A tyrosine on a helix of the target sits at the centre of this site, with three side chains of the starting nanobody gathered around it. The target is a nucleotidyltransferase domain-containing protein from the FCB group of bacteria, and the sequence may cover just one domain.

Target sequence: MEHQEIWLNEEKFGLSKKEILKINSVFEKFPQVQKVVIFGSRVKGNYKKYSDIDLTLIGENISQKTLYNIQLSLDDLYLPYVFDINIKEKITNSEFVDHIERVGLVFYQNNQ

Starting nanobody: QVQLVETGGGLVQPGGSLRLSCTASGFTFSSYSMNWVRQAPGKGLEWLSGITRRGGTTYYVDSVKGRFTISRDNAKNTLYLQMNSLQPDDTAVYFCARYGRGGGGGFDGFDYWGQGTQVTVSS

Structure prediction before any mutation:
Amino acid sequence: MEHQEIWLNEEKFGLSKKEILKINSVFEKFPQVQKVVIFGSRVKGNYKKYSDIDLTLIGENISQKTLYNIQLSLDDLYLPYVFDINIKEKITNSEFVDHIERVGLVFYQNNQ
Amino acid sequence: QVQLVETGGGLVQPGGSLRLSCTASGFTFSSYSMNWVRQAPGKGLEWLSGITRRGGTTYYVDSVKGRFTISRDNAKNTLYLQMNSLQPDDTAVYFCARYGRGGGGGFDGFDYWGQGTQVTVSS
Repeated sequence: MEHQEIWLNEEKFGLSKKEILKINSVFEKFPQVQKVVIFGSRVKGNYKKYSDIDLTLIGENISQKTLYNIQLSLDDLYLPYVFDINIKEKITNSEFVDHIERVGLVFYQNNQ
Repeated sequence: QVQLVETGGGLVQPGGSLRLSCTASGFTFSSYSMNWVRQAPGKGLEWLSGITRRGGTTYYVDSVKGRFTISRDNAKNTLYLQMNSLQPDDTAVYFCARYGRGGGGGFDGFDYWGQGTQVTVSS
């Protein structure tokens, strides 16, 4: 079994287990992505049903082309959410980096 | 009928600027991520830049980042590429291309292309 969690009908970050598995299946295709951190309203608990999913990607040499391919693959899932993704190492606003480091939670981690 | 028409190409001196436009028709433009791709003489296709369907996020290959700016106006069904600090190596035919979904982000996912517009950077 490649996934570490037991199948459950519970929500995390306002997302079903099935939705999280679909989203993580995208990241599994991109070995450059070592970890994905979720932040924003879905971590704070003040999200709306279709609030954006705010993710920062951590890994080695994630190019802009790779980031774009990840975005397109997420869009191909046909989920009712907007994914706002970035690369942590490329964020230039230090207050934003500090925020993610304080409040962000691990969404996906490549254990391979 | 899906159509993409590029305009704004031409001859420019090194260091100059051009703005390319791609006018879309025959589909709901705001529902698709859009791309600029170029082909230099005797070379293969090179993806340059992409923009999400809402226009909130842009992506660039390293060789053009900081010099080129992709944008879109969904009300006008138009994709743009502002090209600054042009150099002879930027000489190419420039295409706009629609991402049609299911392609995993590669060129195989670009289902409709314009005919291209020539950009020539020469003294």

All structures and effects on binding described here are computed predictions, with nothing measured in a laboratory. Numbering runs sequentially along each chain and follows no antibody scheme.

At the outset, the binder's N35, W47 and Y59 surround that tyrosine, Y68, while its R53 and Y99 reach the target's acidic D75 and D76. Each step alters the template, meaning the best design so far, and every change is in the binder.

Which way does predicted affinity move with G105T, which replaces a CDR3 glycine that grazes the target's N69 and L72?

It stays about level, and the template is unchanged. The threonine only brushes N69, so the added side chain seems to find little to hold.

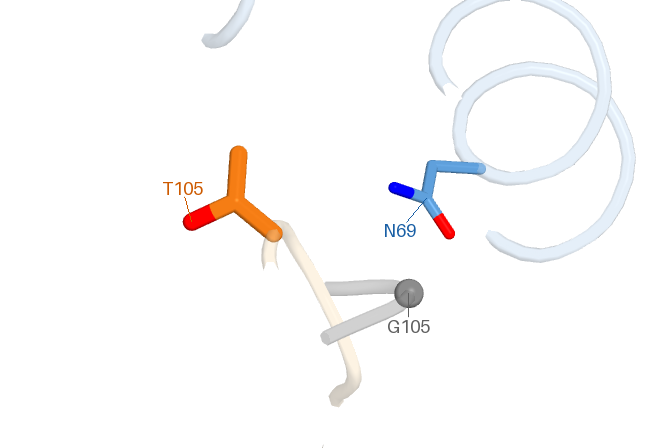
G105T beside target N69, with the old binder laid onto the new pose, the old residue in gray, the new in orange and the target's in blue. Dashes in these pictures mark polar contacts in a single prediction; the description keeps to bonds found in a majority of the models.

Would T52P, at a CDR2 threonine resting against the target's Q71, help or hurt the modelled interaction?

It helps greatly, and this becomes the template. Proline lies against both Y68 and Q71. Nearby, the binder's R53 hydrogen-bonds to the backbone of target D75 and meets Y78, while the binder's R54 bonds to the backbone of target L79. A nonpolar ring probably suits the tyrosine, and it may also steady the loop.

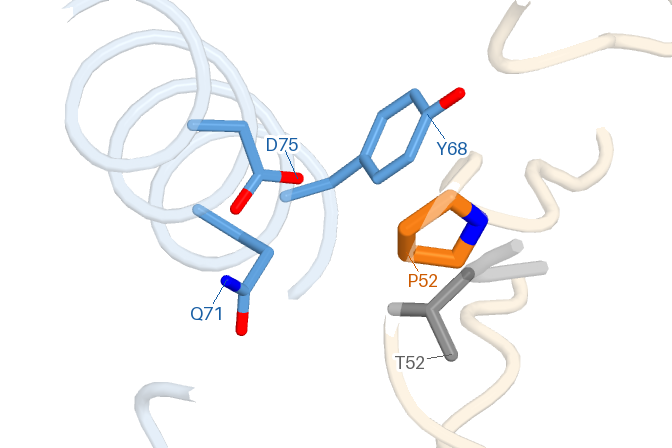
T52P with target Y68, Q71 and D75.

Could S33T, at a CDR1 serine lightly touching the target's Y68, L72 and D75, boost binding?

No, predicted binding drops sharply, and serine stays. The variant has no reliable placement on the target, so contacts cannot explain the loss.

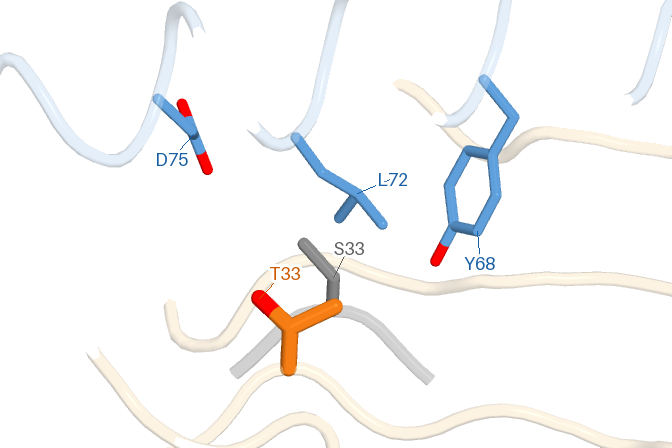
S33T with target Y68, L72 and D75.

Y99R replaces a CDR3 tyrosine that leans on the target's L72 and hydrogen-bonds to D76. Is the variant expected to bind at least as well as the template?

No, it falls far short. Arginine still reaches L72 but bonds to target N69 in place of D76, and the binder's R54 loses a bond to the backbone of target Y81. Extra packing elsewhere does not compensate. A positive charge might look apt near an aspartate, yet no salt bridge forms there.

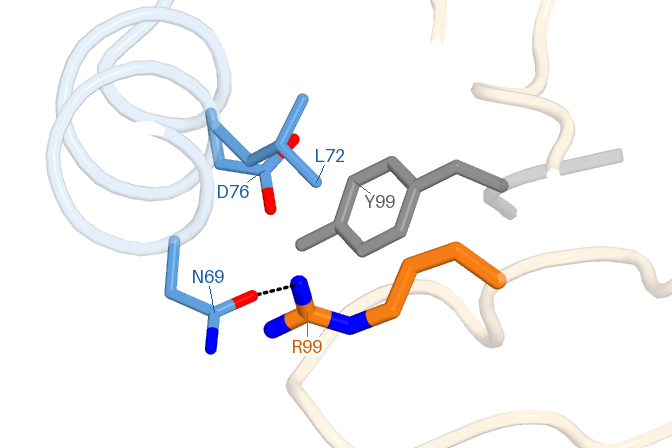
Y99R with target N69, L72 and D76.

P52L+G55R alters two CDR2 residues, the proline against the target's Y68 and Q71 and a glycine just within reach of its V82. Put plainly, does the pair help or harm predicted binding?

It helps, and both changes enter the template. Leucine keeps the proline's partners, while arginine lies against V82 and forms a salt bridge with the target's D52. The binder's R53 trades its backbone bond and its contact with target Y78 for packing and a salt bridge with target D75. The new charge pairs are a plausible reason, though neither change can be credited alone.

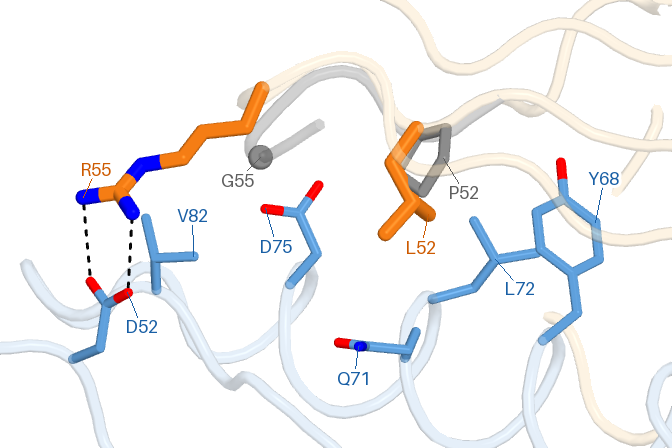
P52L+G55R with target D52, Y68, Q71 and V82.

Where does computed affinity go with S33Y, at the serine that skims the target's Y68 and L72?

Steeply downward, so the change is dropped. Tyrosine presses on target Q71, L72 and D75, but the binder's L52, R53 and R54 lose contacts with target Y68, D75 and Y81 respectively. The large ring appears to make room for itself at CDR2's expense.

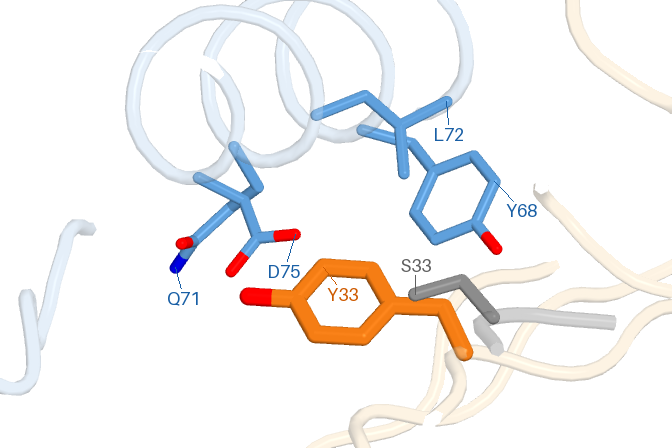
S33Y with target Y68, Q71, L72 and D75.

R55N+Y99N replaces the arginine that holds the target's D52 and V82 and the tyrosine that holds its L72 and D76. Would that help or hurt the interaction?

It is predicted to hurt badly, and the template stands. The binder's N55 has no salt bridge and scarcely reaches V82. Its N99 keeps L72 but bonds to target Y68 instead of D76. Losing links to two aspartates probably matters, though each change's share is unknown.

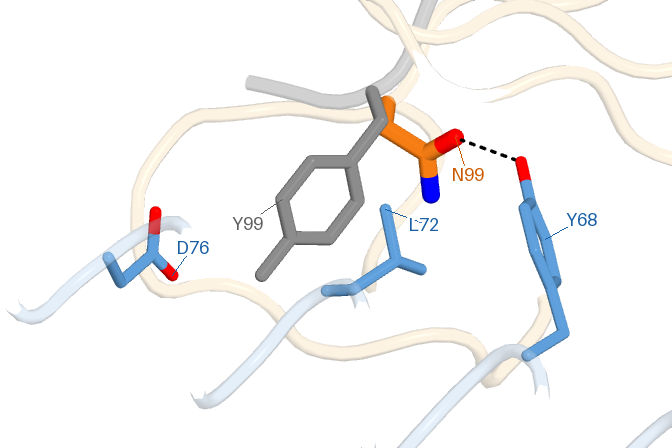
Y99N with target Y68, L72 and D76.

R53I+Y59S replaces two CDR2 residues, the arginine paired with the target's D75 and a tyrosine that lies along its L67, Y68 and Q71 and hydrogen-bonds to the last. Could this tighten the binder's grip?

No, the modelled grip is much weaker, and neither change is kept. Isoleucine hardly meets D75, and serine retains only Y68. New links form, including a salt bridge from binder D62 to target K90, but they apparently cannot repay the lost charge pair and aromatic surface.

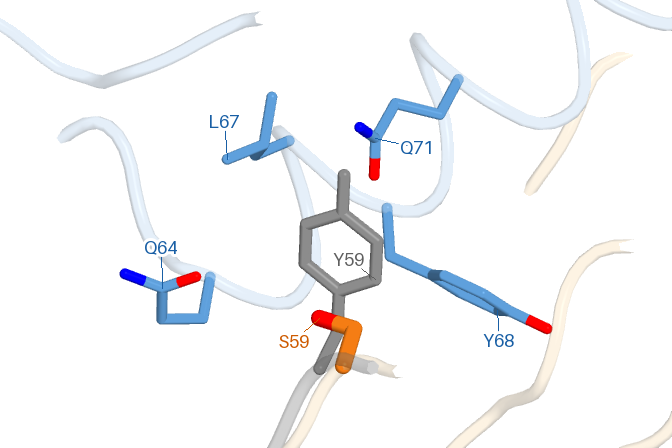
Y59S with target Q64, L67, Y68 and Q71.

Y59L alters only that tyrosine, with its hold on the target's L67, Y68 and Q71. Does predicted binding at least match the template's?

No, it falls short. Leucine preserves the packing with L67 and Y68, and binder D62 again pairs with target K90, but both the packing and the bond with Q71 disappear. Nonpolar bulk seems to do only part of the tyrosine's job.

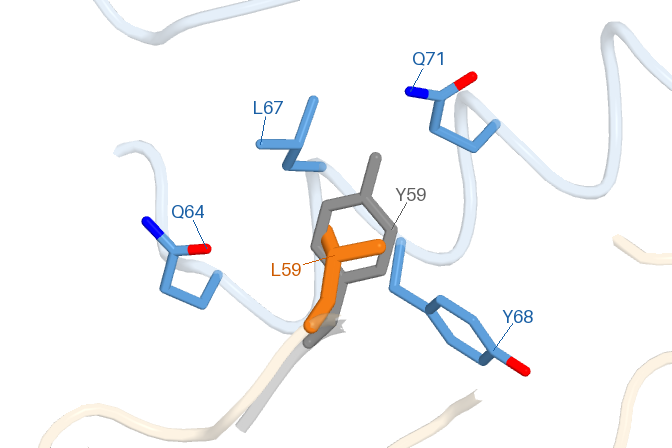
Y59L with target Q64, L67, Y68 and Q71.

In plain terms, does Y99E, at the tyrosine spanning the target's L72 and D76, help or harm binding?

It harms predicted binding, and tyrosine stays. Glutamate keeps L72 but loses the bond to D76, and its negative charge is probably unwelcome near that aspartate. Every replacement tried here has kept L72 and lost D76, which suggests that the bond, the ring or both matter.

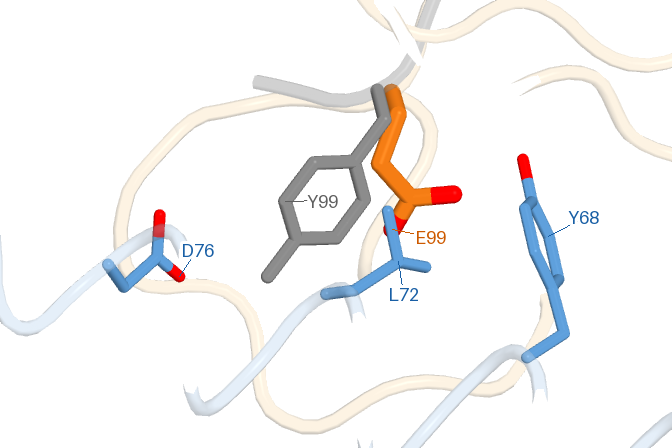
Y99E with target Y68, L72 and D76.

N35M replaces a CDR1 asparagine that both touches and hydrogen-bonds to the target's Y68. In which direction does modelled affinity move?

Upward, making this the new template. Methionine rests against Y68, which now bonds to the backbone of binder M34. The binder's W47 gains contact with target Q64, and its R101 forms a salt bridge with target D75, although its R53 packs less closely there. The likely benefit is that Y68 gets a more nonpolar neighbour while still having a hydrogen-bond partner.

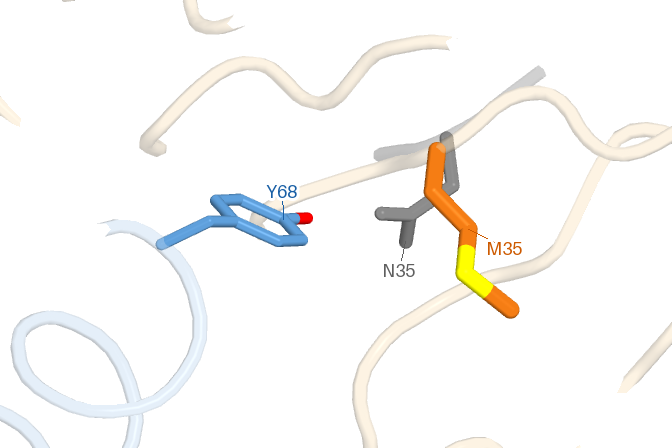
N35M with target Y68.

Would R101T help or hurt, given that this CDR3 arginine pairs with the target's D75 and lies against its Y78?

Neither, really, in the prediction, so the template keeps arginine. Threonine bonds to target D76, and the backbone of binder G103 bonds to target S73, while binder G104 releases D76. The loop appears to exchange one set of polar contacts for another of similar worth.

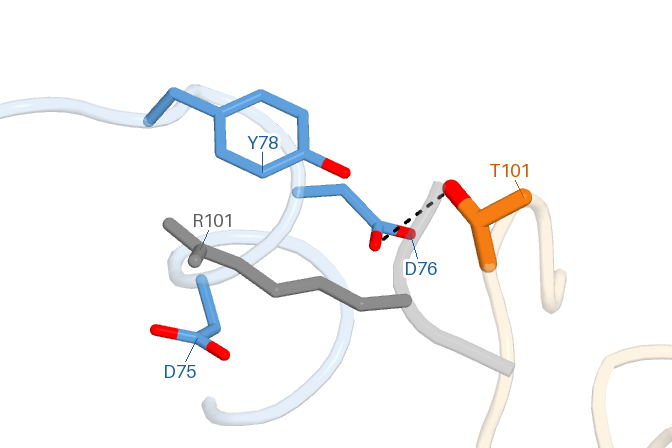
R101T with target D75, D76 and Y78.

Could L52Q, at the leucine nestled against the target's Y68 and Q71, strengthen binding?

No, binding is expected to weaken greatly, and leucine stays. Glutamine keeps Q71 and bonds to target D75 but leaves Y68. The binder's M35 also loses its packing with Y68, and its R53 and R101 both lose their salt bridges to D75. As with the original threonine, a polar residue here seems to serve Y68 poorly.

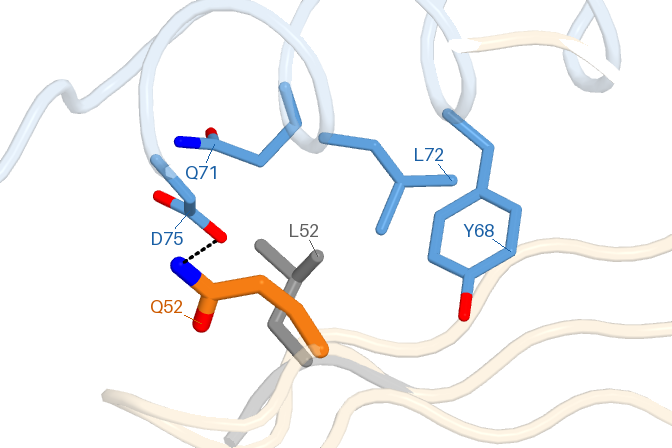
L52Q with target Y68, Q71, L72 and D75.

L52E+R101W replaces the leucine on the target's Y68 and Q71 together with the arginine on its D75 and Y78. Does the variant clear the bar set by the template?

No, its predicted binding is far below it, and no dependable arrangement of the complex emerges. A negative charge in the leucine's place is a reasonable suspect, given the glutamine result, but the bulky tryptophan may contribute too.

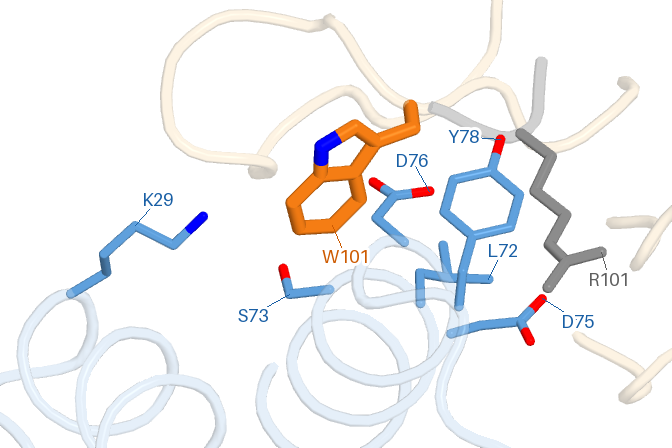
R101W, with the variant laid onto the earlier design's pose, near target residues including D75, D76 and Y78.

Simply put, does R55K, at the arginine engaging the target's D52 and V82, help or harm modelled binding?

Neither to speak of, and the template is retained. Lysine reproduces both the salt bridge and the contact with V82. Either long, positively charged side chain seems able to do this job.

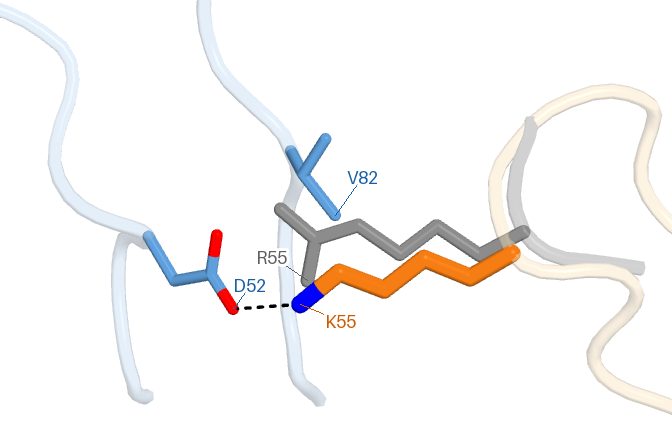
R55K with target D52 and V82.

Which way does expected affinity shift with F107Y, at a CDR3 phenylalanine that only brushes the target's K65?

It stays roughly put, as does the template. Tyrosine is just as marginal against K65, so its hydroxyl seems to add little. Elsewhere, the binder's R101 swaps its salt bridge for a hydrogen bond to target Y78, and binder G104 lets go of target D76.

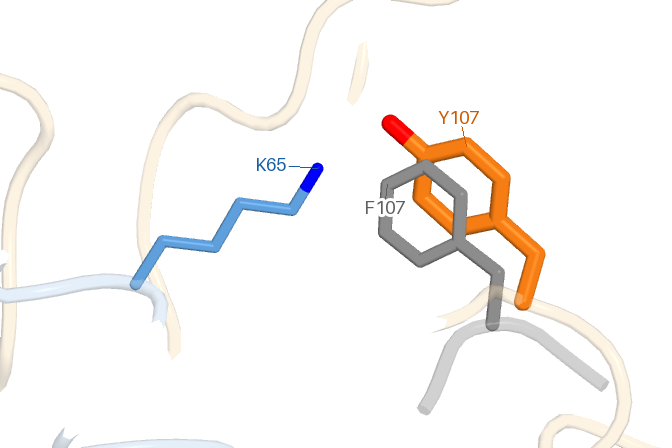
F107Y with target K65.

Would S33H, at the serine on the fringe of the target's Y68 and L72, help or hurt the interaction?

Neither, really: computed binding is similar, and serine remains. Histidine sits against target L72 and D75 and bonds to the latter, perhaps offsetting the links that binder R101 and G104 lose to the target's aspartates. Size alone cannot explain this position, since the smaller threonine fares far worse, albeit in an earlier template.

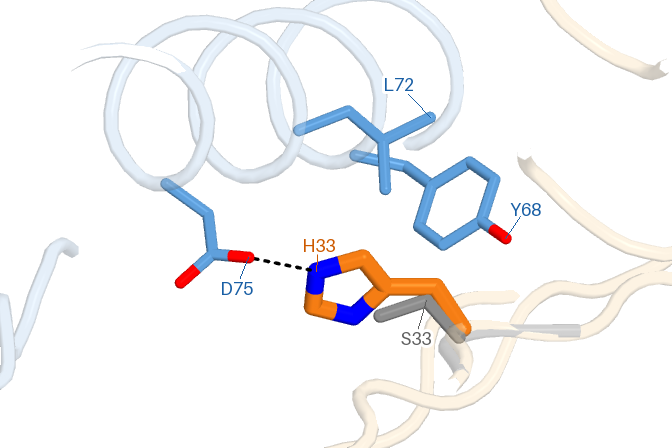
S33H with target Y68, L72 and D75.

G50Y+F107W enlarges a CDR2 glycine grazing the target's Y68 and the phenylalanine grazing its K65. Could the pair boost binding?

No, it is predicted to reduce binding severely and is set aside. There is no trustworthy pose to inspect. A tyrosine at binder position 50 may crowd Y68, but the two changes cannot be separated.

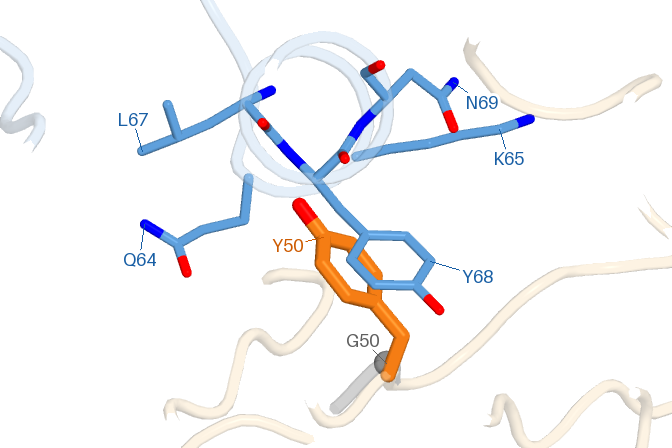
G50Y, with the variant laid onto the earlier design's pose, near target Q64, K65, L67, Y68 and N69.

R101S shortens the arginine that reaches the target's D75 and Y78. Is this variant at least as good as the template?

Yes, it roughly matches it in predicted binding, without replacing it. Serine only skims target D76, and binder G104 loses its bond to that residue. With no new contact to compensate, the arginine's salt bridge looks dispensable.

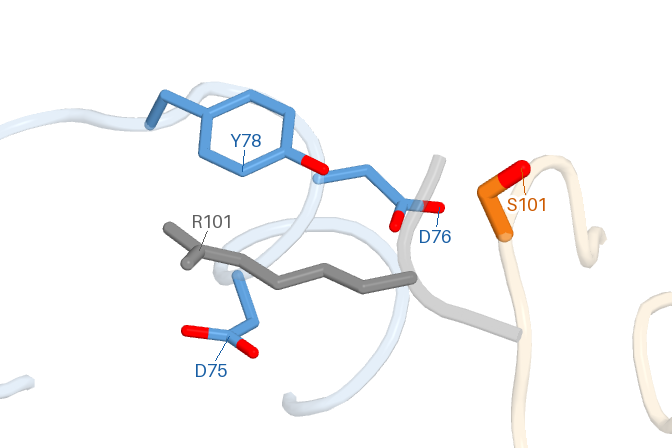
R101S with target D75, D76 and Y78.

Which design comes out best overall?

It is the one carrying N35M+T52L+G55R relative to the start. It is predicted to bind far better than the starting nanobody, and its interface is modelled with confidence.

Final sequence: QVQLVETGGGLVQPGGSLRLSCTASGFTFSSYSMMWVRQAPGKGLEWLSGILRRRGTTYYVDSVKGRFTISRDNAKNTLYLQMNSLQPDDTAVYFCARYGRGGGGGFDGFDYWGQGTQVTVSS

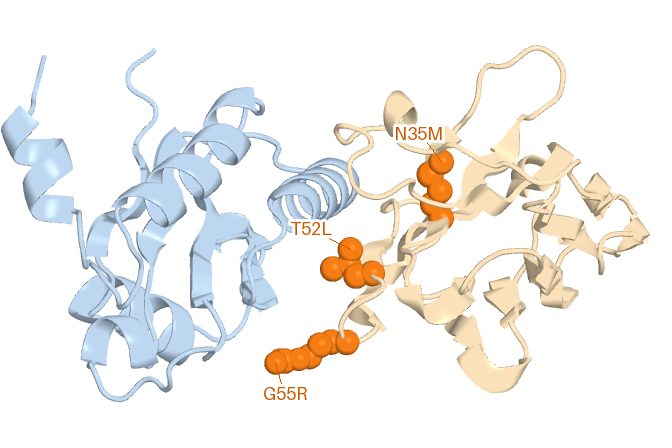
The whole final complex, with the target in pale blue, the binder in pale orange and the side chains that differ from the start as orange spheres.

What does this target want from a binder?

The predictions favor a largely nonpolar enclosure for the target's Y68, built from the binder's M35, W47, L52, Y59 and F110, with a hydrogen bond from the backbone of its M34. They favor tyrosines at binder positions 59 and 99, where each both packs against the target and hydrogen-bonds to it, at Q71 and D76 respectively. They also favor positive charge facing the target's aspartates: arginine at binder position 53 for D75, though it is only replaced as part of a pair, and arginine or lysine at 55 for the target's D52 and neighbouring V82. The binder's R54 adds bonds to the target backbone at L79 and Y81.

Binder position 101 accepts threonine or serine, 105 accepts threonine and 107 accepts tyrosine, all without predicted gain. The predictions argue against polar or acidic residues at binder position 52, against giving up either key tyrosine, and against threonine or tyrosine at 33, where serine and histidine are tolerated. Enlarging 50 and 107 together is also disfavored. Across these steps, new contacts tend not to pay when they cost the established hold on the target's Y68 and Q71.